Biochemist: The target is 50S ribosomal protein L35Ae from Conexivisphaera calida: MGPSMRAIIVGYRRGPGKIYQDVALVRVLSWDRSTDLRGWNVVAVDAKGNRYEGIVIRRHGNGDVVRVRFKPNLPGQMIGHPVDMQPGPNMKAN

The starting nanobody, numbered sequentially along its chain, is: QVQLVESGGGLVQPGGSLRLSCAASGISIRGNMMGWYRQAPGKQRELVARSYRLGGTDYADSVKGRFTISRDNDKSTVYLQMNSLKPEDTAVYYCNIVYFDLDTEEFYDSWGQGTQVTVSS

Predicted complex (target, then binder):
Amino acid sequence: MGPSMRAIIVGYRRGPGKIYQDVALVRVLSWDRSTDLRGWNVVAVDAKGNRYEGIVIRRHGNGDVVRVRFKPNLPGQMIGHPVDMQPGPNMKAN
Amino acid sequence: QVQLVESGGGLVQPGGSLRLSCAASGISIRGNMMGWYRQAPGKQRELVARSYRLGGTDYADSVKGRFTISRDNDKSTVYLQMNSLKPEDTAVYYCNIVYFDLDTEEFYDSWGQGTQVTVSS
């Protein structure tokens, strides 16, 4: 178990008719931006308890936003939702 | 090459129990989402149970309290314990893995060939 970060879904990257099947944009709170978040796990749970798991694929721009691919795909009503982020299995201090 | 092989199906009386196994090769199940689905004749394949990558489980309403998904990462095997079986549980049961490839940046599915469960008096 390693440190976790909180984040917020702020949008989707592409494309007409498939917005919710592409890539989510996630703003990472309190990220010092020195940590490489590629491969990190992202968890979203909606109000009905439906669980969506994602993996960070890369930075989006030069700020505090990362691109996350989710499975299952996020519904549109998740924009603005808080999510939890945590490192993959090998990210612990050993 | 990711492969899943189900076993443990068979004929059982109503109220009986079965334990299905799904052995994975070509991939570790650790850190991957695993699931059991079923398909009865003339019906669409439906989710039965899901074991999430980061912990937690999810069950179809029709099986809650009767079925339990679990995994043994050392044996690369996921299980479905099926108790209090009913005739409507009769179906082919399929194992599913969802895994991520960092090079392609995509999630992928793989499926087993299925194991028949028949609940009949």

Structural biologist: All the structures and binding outcomes here are computed estimates, and none has been measured.

Biochemist: The first round puts leucine in place of the nanobody's Arg53 and glutamate in place of Leu102. Is the predicted effect on affinity positive, negative or null?

Structural biologist: Strongly negative, with no reliable binding orientation. Arg53, in CDR2, forms a salt bridge with the target's Glu53, hydrogen-bonds to Asn41 and the Gly54 backbone, and rests against Ile55. Leucine cannot supply those polar side-chain bonds. That may explain the loss, though Leu102 in CDR3, whose backbone bonds to target Arg38, changes too.

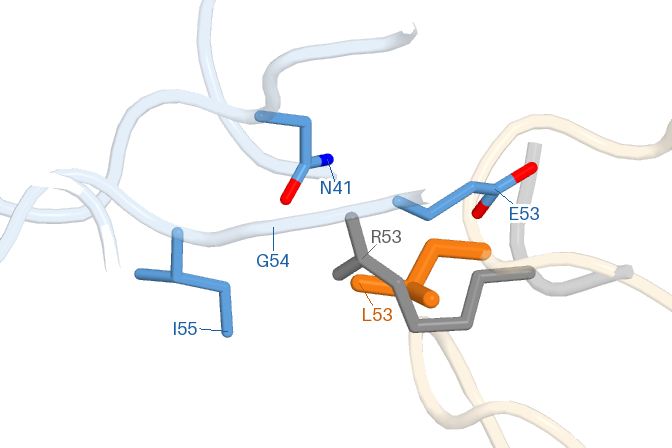
Leucine in place of Arg53 near target Asn41, Glu53, Gly54 and Ile55, with the old side chain gray, the new one orange and target residues blue. Dashes in these pictures mark polar contacts in a single prediction; the discussion ignores those that don't recur across predictions.

Biochemist: What is the net effect of glutamate in place of Phe107?

Structural biologist: A predicted loss, so the starting design remains the parent. This CDR3 ring lies against the target's Ile55, Arg69, Phe70 and Lys71. The variant cannot be placed reliably, but the patch seems to favor a broad hydrophobic surface over a negative charge, despite its basic residues.

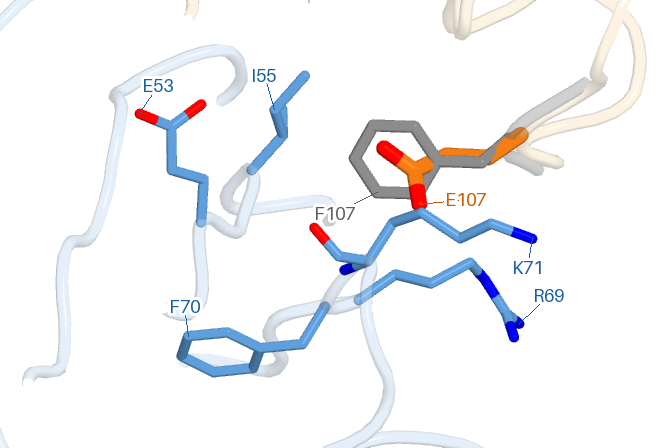
Glutamate in place of Phe107, overlaid on the parent's pose beside target Ile55, Arg69, Phe70 and Lys71.

Biochemist: Is phenylalanine in place of Tyr52, with aspartate in place of Glu105, a neutral change?

Structural biologist: No, it's predicted to be beneficial, and both swaps enter the parent. Phe52 in CDR2 still leans on target Arg51 and Glu53, so the hydroxyl looks dispensable. In CDR3, the shorter acid moves its salt bridge from target Arg58 to Arg38, keeping the Ile57 contact and the backbone bond to Arg69. Either swap could be responsible.

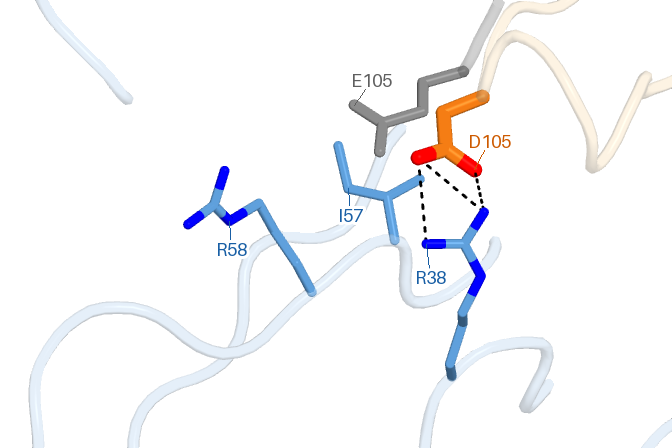
Aspartate in place of Glu105, with target Arg38, Ile57 and Arg58.

Biochemist: Does asparagine in place of Leu102 gain or lose affinity?

Structural biologist: It gains predicted affinity and becomes the parent. Like leucine, it touches target Asn90 and bonds to Arg38 through its backbone, but it adds a hydrogen bond to Asn90. An amide suits that polar loop residue, which probably outweighs the nanobody's Phe100 losing contact with target Arg69.

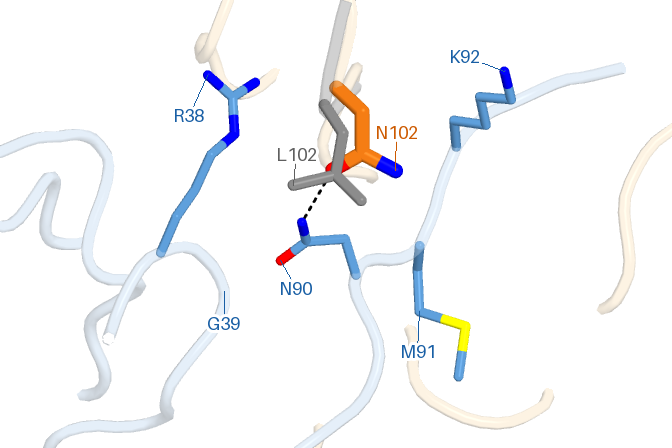
Asparagine in place of Leu102, with target Arg38, Asn90 and Lys92.

Biochemist: Do tyrosine in place of Phe100 and glutamine in place of Asp109, both in CDR3, give the target a stronger partner?

Structural biologist: No, a weaker one in the model. Phe100 covers target Ile55 and Ile57, whereas tyrosine keeps only Ile55. The nanobody's Asn102 also loses its bonds to Arg38 and Asn90, and Tyr99 leaves target Ala93. Position 109 only grazes target Lys71 either way, so I suspect the added hydroxyl, though it isn't tested alone.

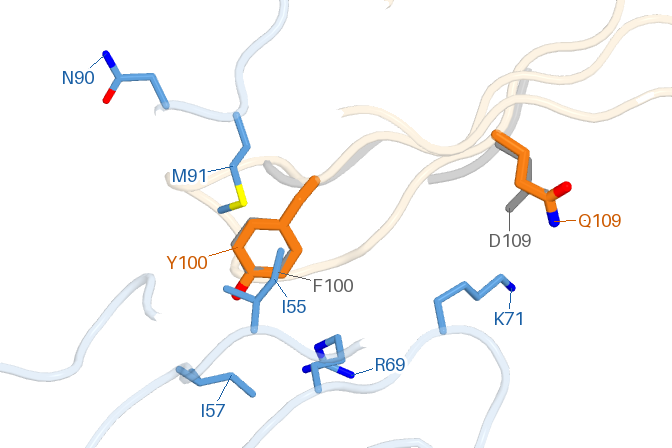
Tyrosine in place of Phe100 and glutamine in place of Asp109, with target Ile55, Ile57 and Lys71.

Biochemist: With serine in place of Arg53 and aspartate in place of Glu106, is the effect positive, negative or null?

Structural biologist: Sharply negative by prediction, with no trustworthy complex. In this parent, Glu106 of CDR3 only brushes target Arg69. The likelier cause is serine, which is uncharged and too short to reproduce arginine's links to target Glu53, Asn41 and Gly54.

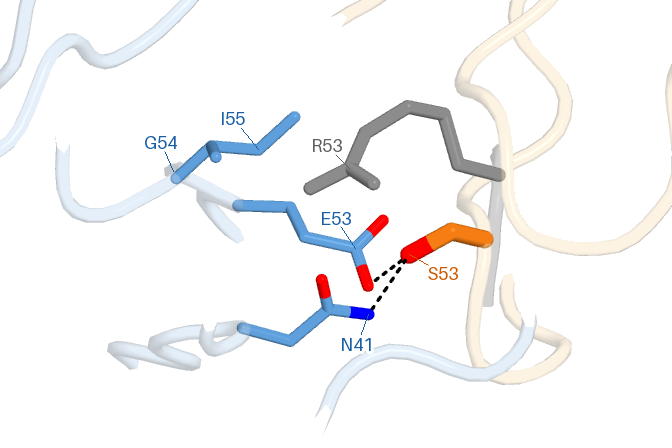
Serine in place of Arg53, with target Asn41, Glu53, Gly54 and Ile55.

Biochemist: What is the net result of leucine in place of Phe100 and threonine in place of Asp105?

Structural biologist: A large computed loss. Both positions let go of target Ile57, and neutral threonine gives up the Arg38 salt bridge. Leucine still touches Ile55, and the backbone bond from 105 to Arg69 survives. Elsewhere, the nanobody's Arg53 loses Ile55, while Ile27 and Tyr99 lose Ala93. Reduced hydrophobic cover and the missing charge may both matter.

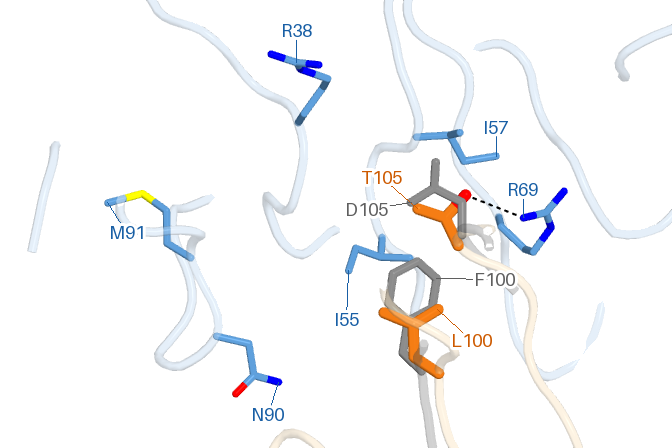
Leucine in place of Phe100 and threonine in place of Asp105, with target Arg38, Ile55, Ile57 and Arg69.

Biochemist: Is leucine in place of Phe100 neutral when paired with asparagine in place of Phe107?

Structural biologist: No, the pair is predicted to be highly detrimental, and its placement is uncertain. The parent's rings both meet target Ile55, with Phe100 extending to Ile57 and Phe107 toward Phe70. Smaller side chains, one of them polar, probably cover that surface poorly.

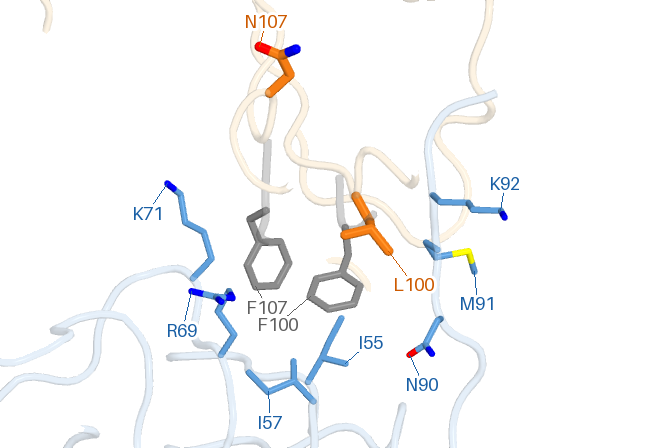
Leucine in place of Phe100 and asparagine in place of Phe107, overlaid on the parent's pose near target Ile55, Ile57, Arg69 and Lys71.

Biochemist: Does glycine in place of Phe107 gain or lose affinity?

Structural biologist: It loses a great deal of predicted affinity, and no dependable arrangement emerges. Glycine leaves no side chain to meet target Ile55 or the stretch from Arg69 to Lys71, and it may loosen CDR3. As a lone swap, it supports the importance of that ring.

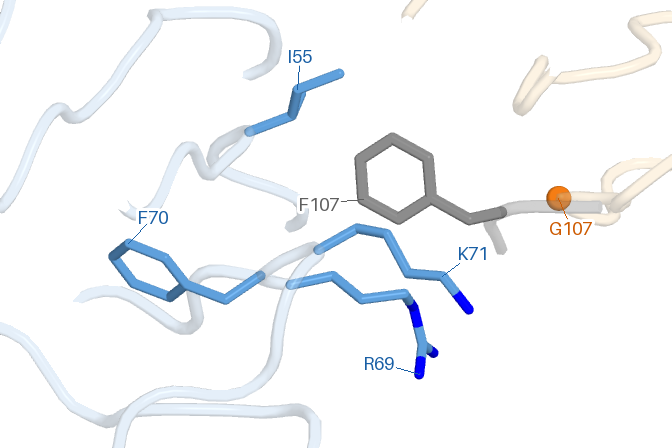
Glycine in place of Phe107, overlaid on the parent's pose beside target Ile55, Arg69, Phe70 and Lys71.

Biochemist: Does lysine in place of Leu54 make a stronger partner?

Structural biologist: No, a much weaker one is expected. Leu54 in CDR2 nestles against target Asn41 and Glu53. Lysine keeps Asn41 and the backbone bond to Glu53, but trades packing against Glu53 for Val43 and a hydrogen bond to Gln86. The nanobody shifts: Asn102 and Asp105 engage target Lys92, while Asn102's bond to Arg38 and the Ala93 contacts disappear. The new polar bonds apparently don't compensate for losing leucine's fit.

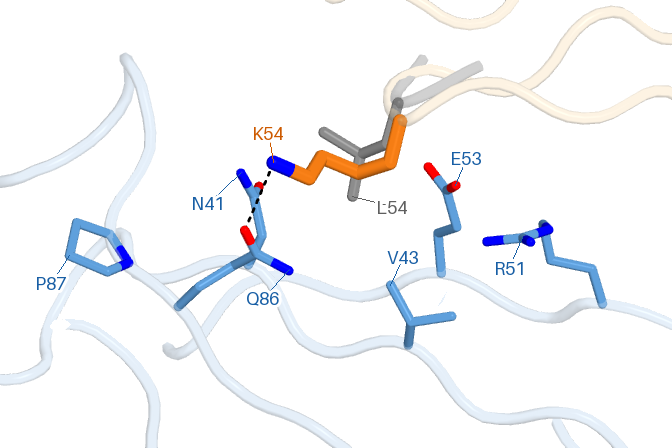
Lysine in place of Leu54, with target Asn41, Val43, Glu53 and Gln86.

Biochemist: Is isoleucine in place of Phe52 positive, negative or null?

Structural biologist: Markedly negative in the prediction. Isoleucine keeps target Glu53 but loses Arg51, and the nanobody shifts, again gaining Lys92 at the expense of Ala93 and Asn102's bond to Arg38. A flat ring can lie along an arginine, so hydrophobicity alone seems insufficient here.

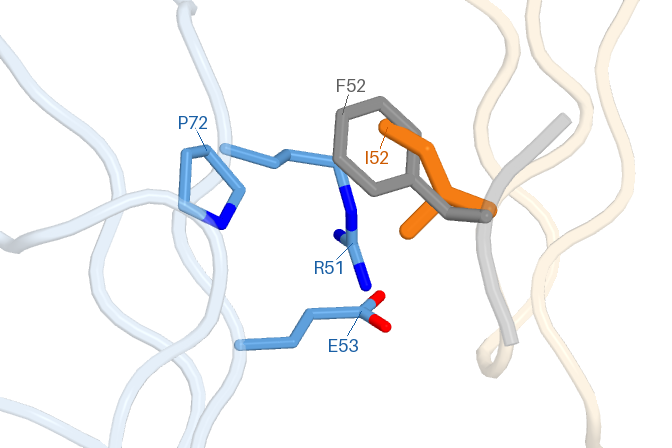
Isoleucine in place of Phe52, with target Arg51, Glu53 and Pro72.

Biochemist: What is the net effect of proline in place of Leu54 and serine in place of Tyr99?

Structural biologist: A heavy predicted loss, without a credible docking arrangement. Proline restricts the backbone and lacks an amide hydrogen, which could disrupt Leu54's backbone bond to target Glu53. Serine also removes the CDR3 ring that touches Ala93, so the cause is unresolved.

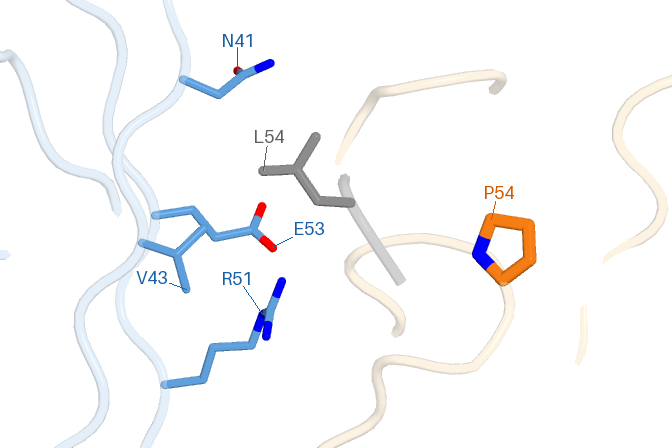
Proline in place of Leu54, overlaid on the parent's pose near target Asn41, Val43, Arg51 and Glu53.

Biochemist: Is asparagine in place of Leu54 neutral?

Structural biologist: No, it's computed to be very detrimental, and the binding mode is unclear. Asparagine is close to leucine in size, so leucine's nonpolar surface against target Asn41 and Glu53 probably matters, even though those neighbors are polar.

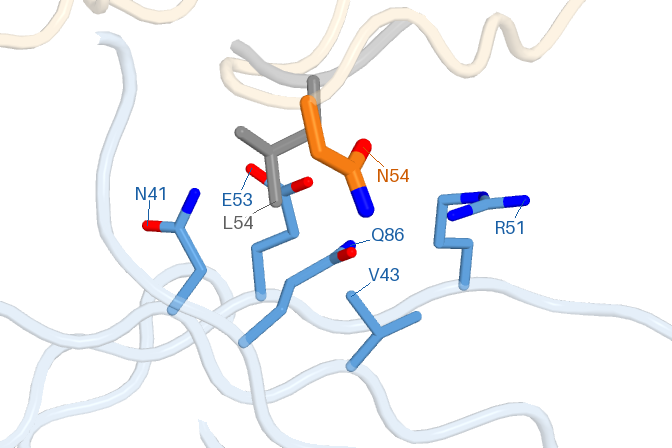
Asparagine in place of Leu54, with target Asn41, Val43 and Glu53.

Biochemist: With arginine in place of Phe52 and leucine in place of Asn102, is affinity gained or lost?

Structural biologist: Much is lost, by prediction, and the model finds no convincing fit. Leucine forfeits the hydrogen bond to target Asn90, but earlier parents accommodate it. I suspect arginine more, since it replaces a ring with a positive charge beside target Arg51.

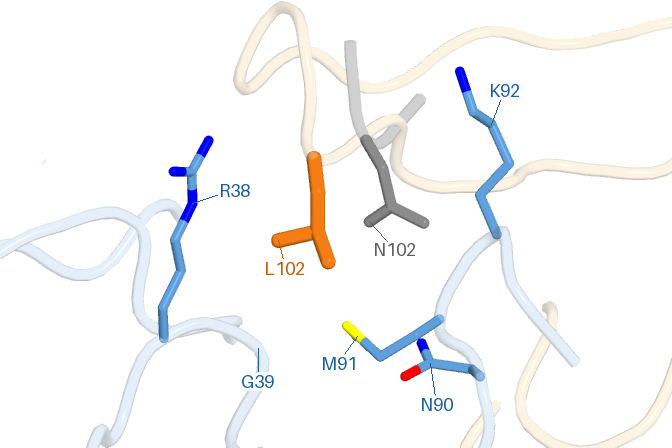
Leucine in place of Asn102, with target Arg38, Asn90 and Lys92.

Biochemist: Do leucine in place of Phe52 and serine in place of Arg53 give a stronger partner?

Structural biologist: No, a far weaker one is predicted, with no reliable geometry. CDR2 gives up both the ring against target Arg51 and the salt bridge to target Glu53. Either loss might be enough.

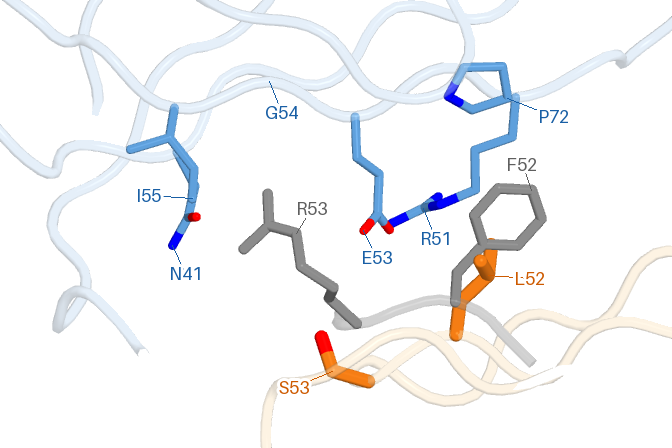
Leucine in place of Phe52 and serine in place of Arg53, overlaid on the parent's pose near target Asn41, Arg51, Glu53 and Ile55.

Biochemist: Is tyrosine in place of Asn102, with lysine in place of Glu106, positive, negative or null?

Structural biologist: Positive in the prediction, and both swaps are kept. Tyrosine retains the backbone bond to target Arg38 and exchanges Asn90 for contact with Lys92, whose long side chain can support a ring. The nanobody's Phe100 regains Arg69, though Ile27 and Tyr99 leave Ala93. Lys106, like glutamate, only skims Arg69, so contacts don't explain any part it plays, and neither swap can take sole credit.

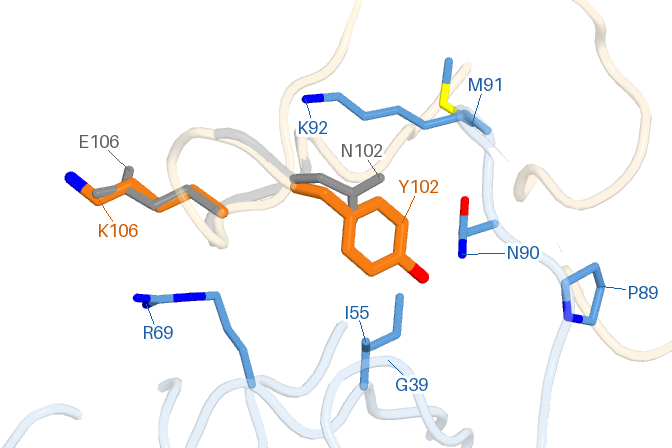
Tyrosine in place of Asn102 and lysine in place of Glu106, with target Arg69, Asn90 and Lys92.

Biochemist: Which design is best overall?

Structural biologist: That last one, carrying Phe52, Tyr102, Asp105 and Lys106. It is predicted to bind far better than the start, although confidence in its interface is only moderate.

Its sequence is: QVQLVESGGGLVQPGGSLRLSCAASGISIRGNMMGWYRQAPGKQRELVARSFRLGGTDYADSVKGRFTISRDNDKSTVYLQMNSLKPEDTAVYYCNIVYFDYDTDKFYDSWGQGTQVTVSS

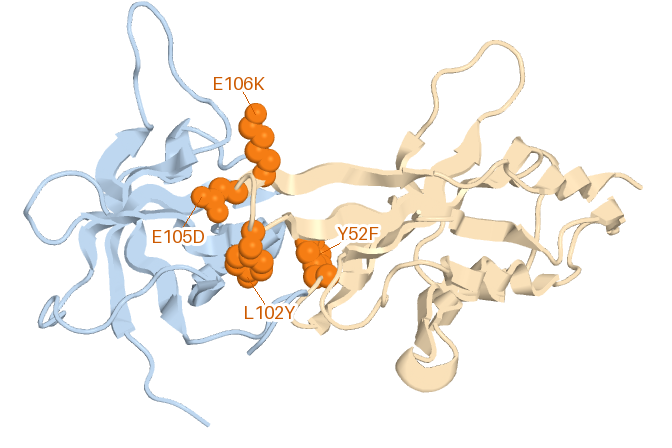
The final complex, with the target pale blue, the nanobody pale orange and side chains that differ from the start as orange spheres.

Biochemist: What does this target want from a binder?

Structural biologist: In CDR2, the predictions favor an aromatic ring at 52 against target Arg51, arginine at 53 pairing with target Glu53, and leucine at 54 beside Asn41, with backbone bonds along that target strand. In CDR3, they favor phenylalanines at 100 and 107 over the patch formed by Ile55, Ile57 and Arg69 through Lys71, plus an acid at 105, where aspartate reaches Arg38.

There is more freedom at 102, where asparagine or tyrosine can meet the target loop around Asn90 and Lys92, and at 106, which accepts either charge. The predictions argue against removing the rings at 52, 100 or 107, giving up Arg53, or putting a polar or charged residue at 54, even one that makes a new hydrogen bond.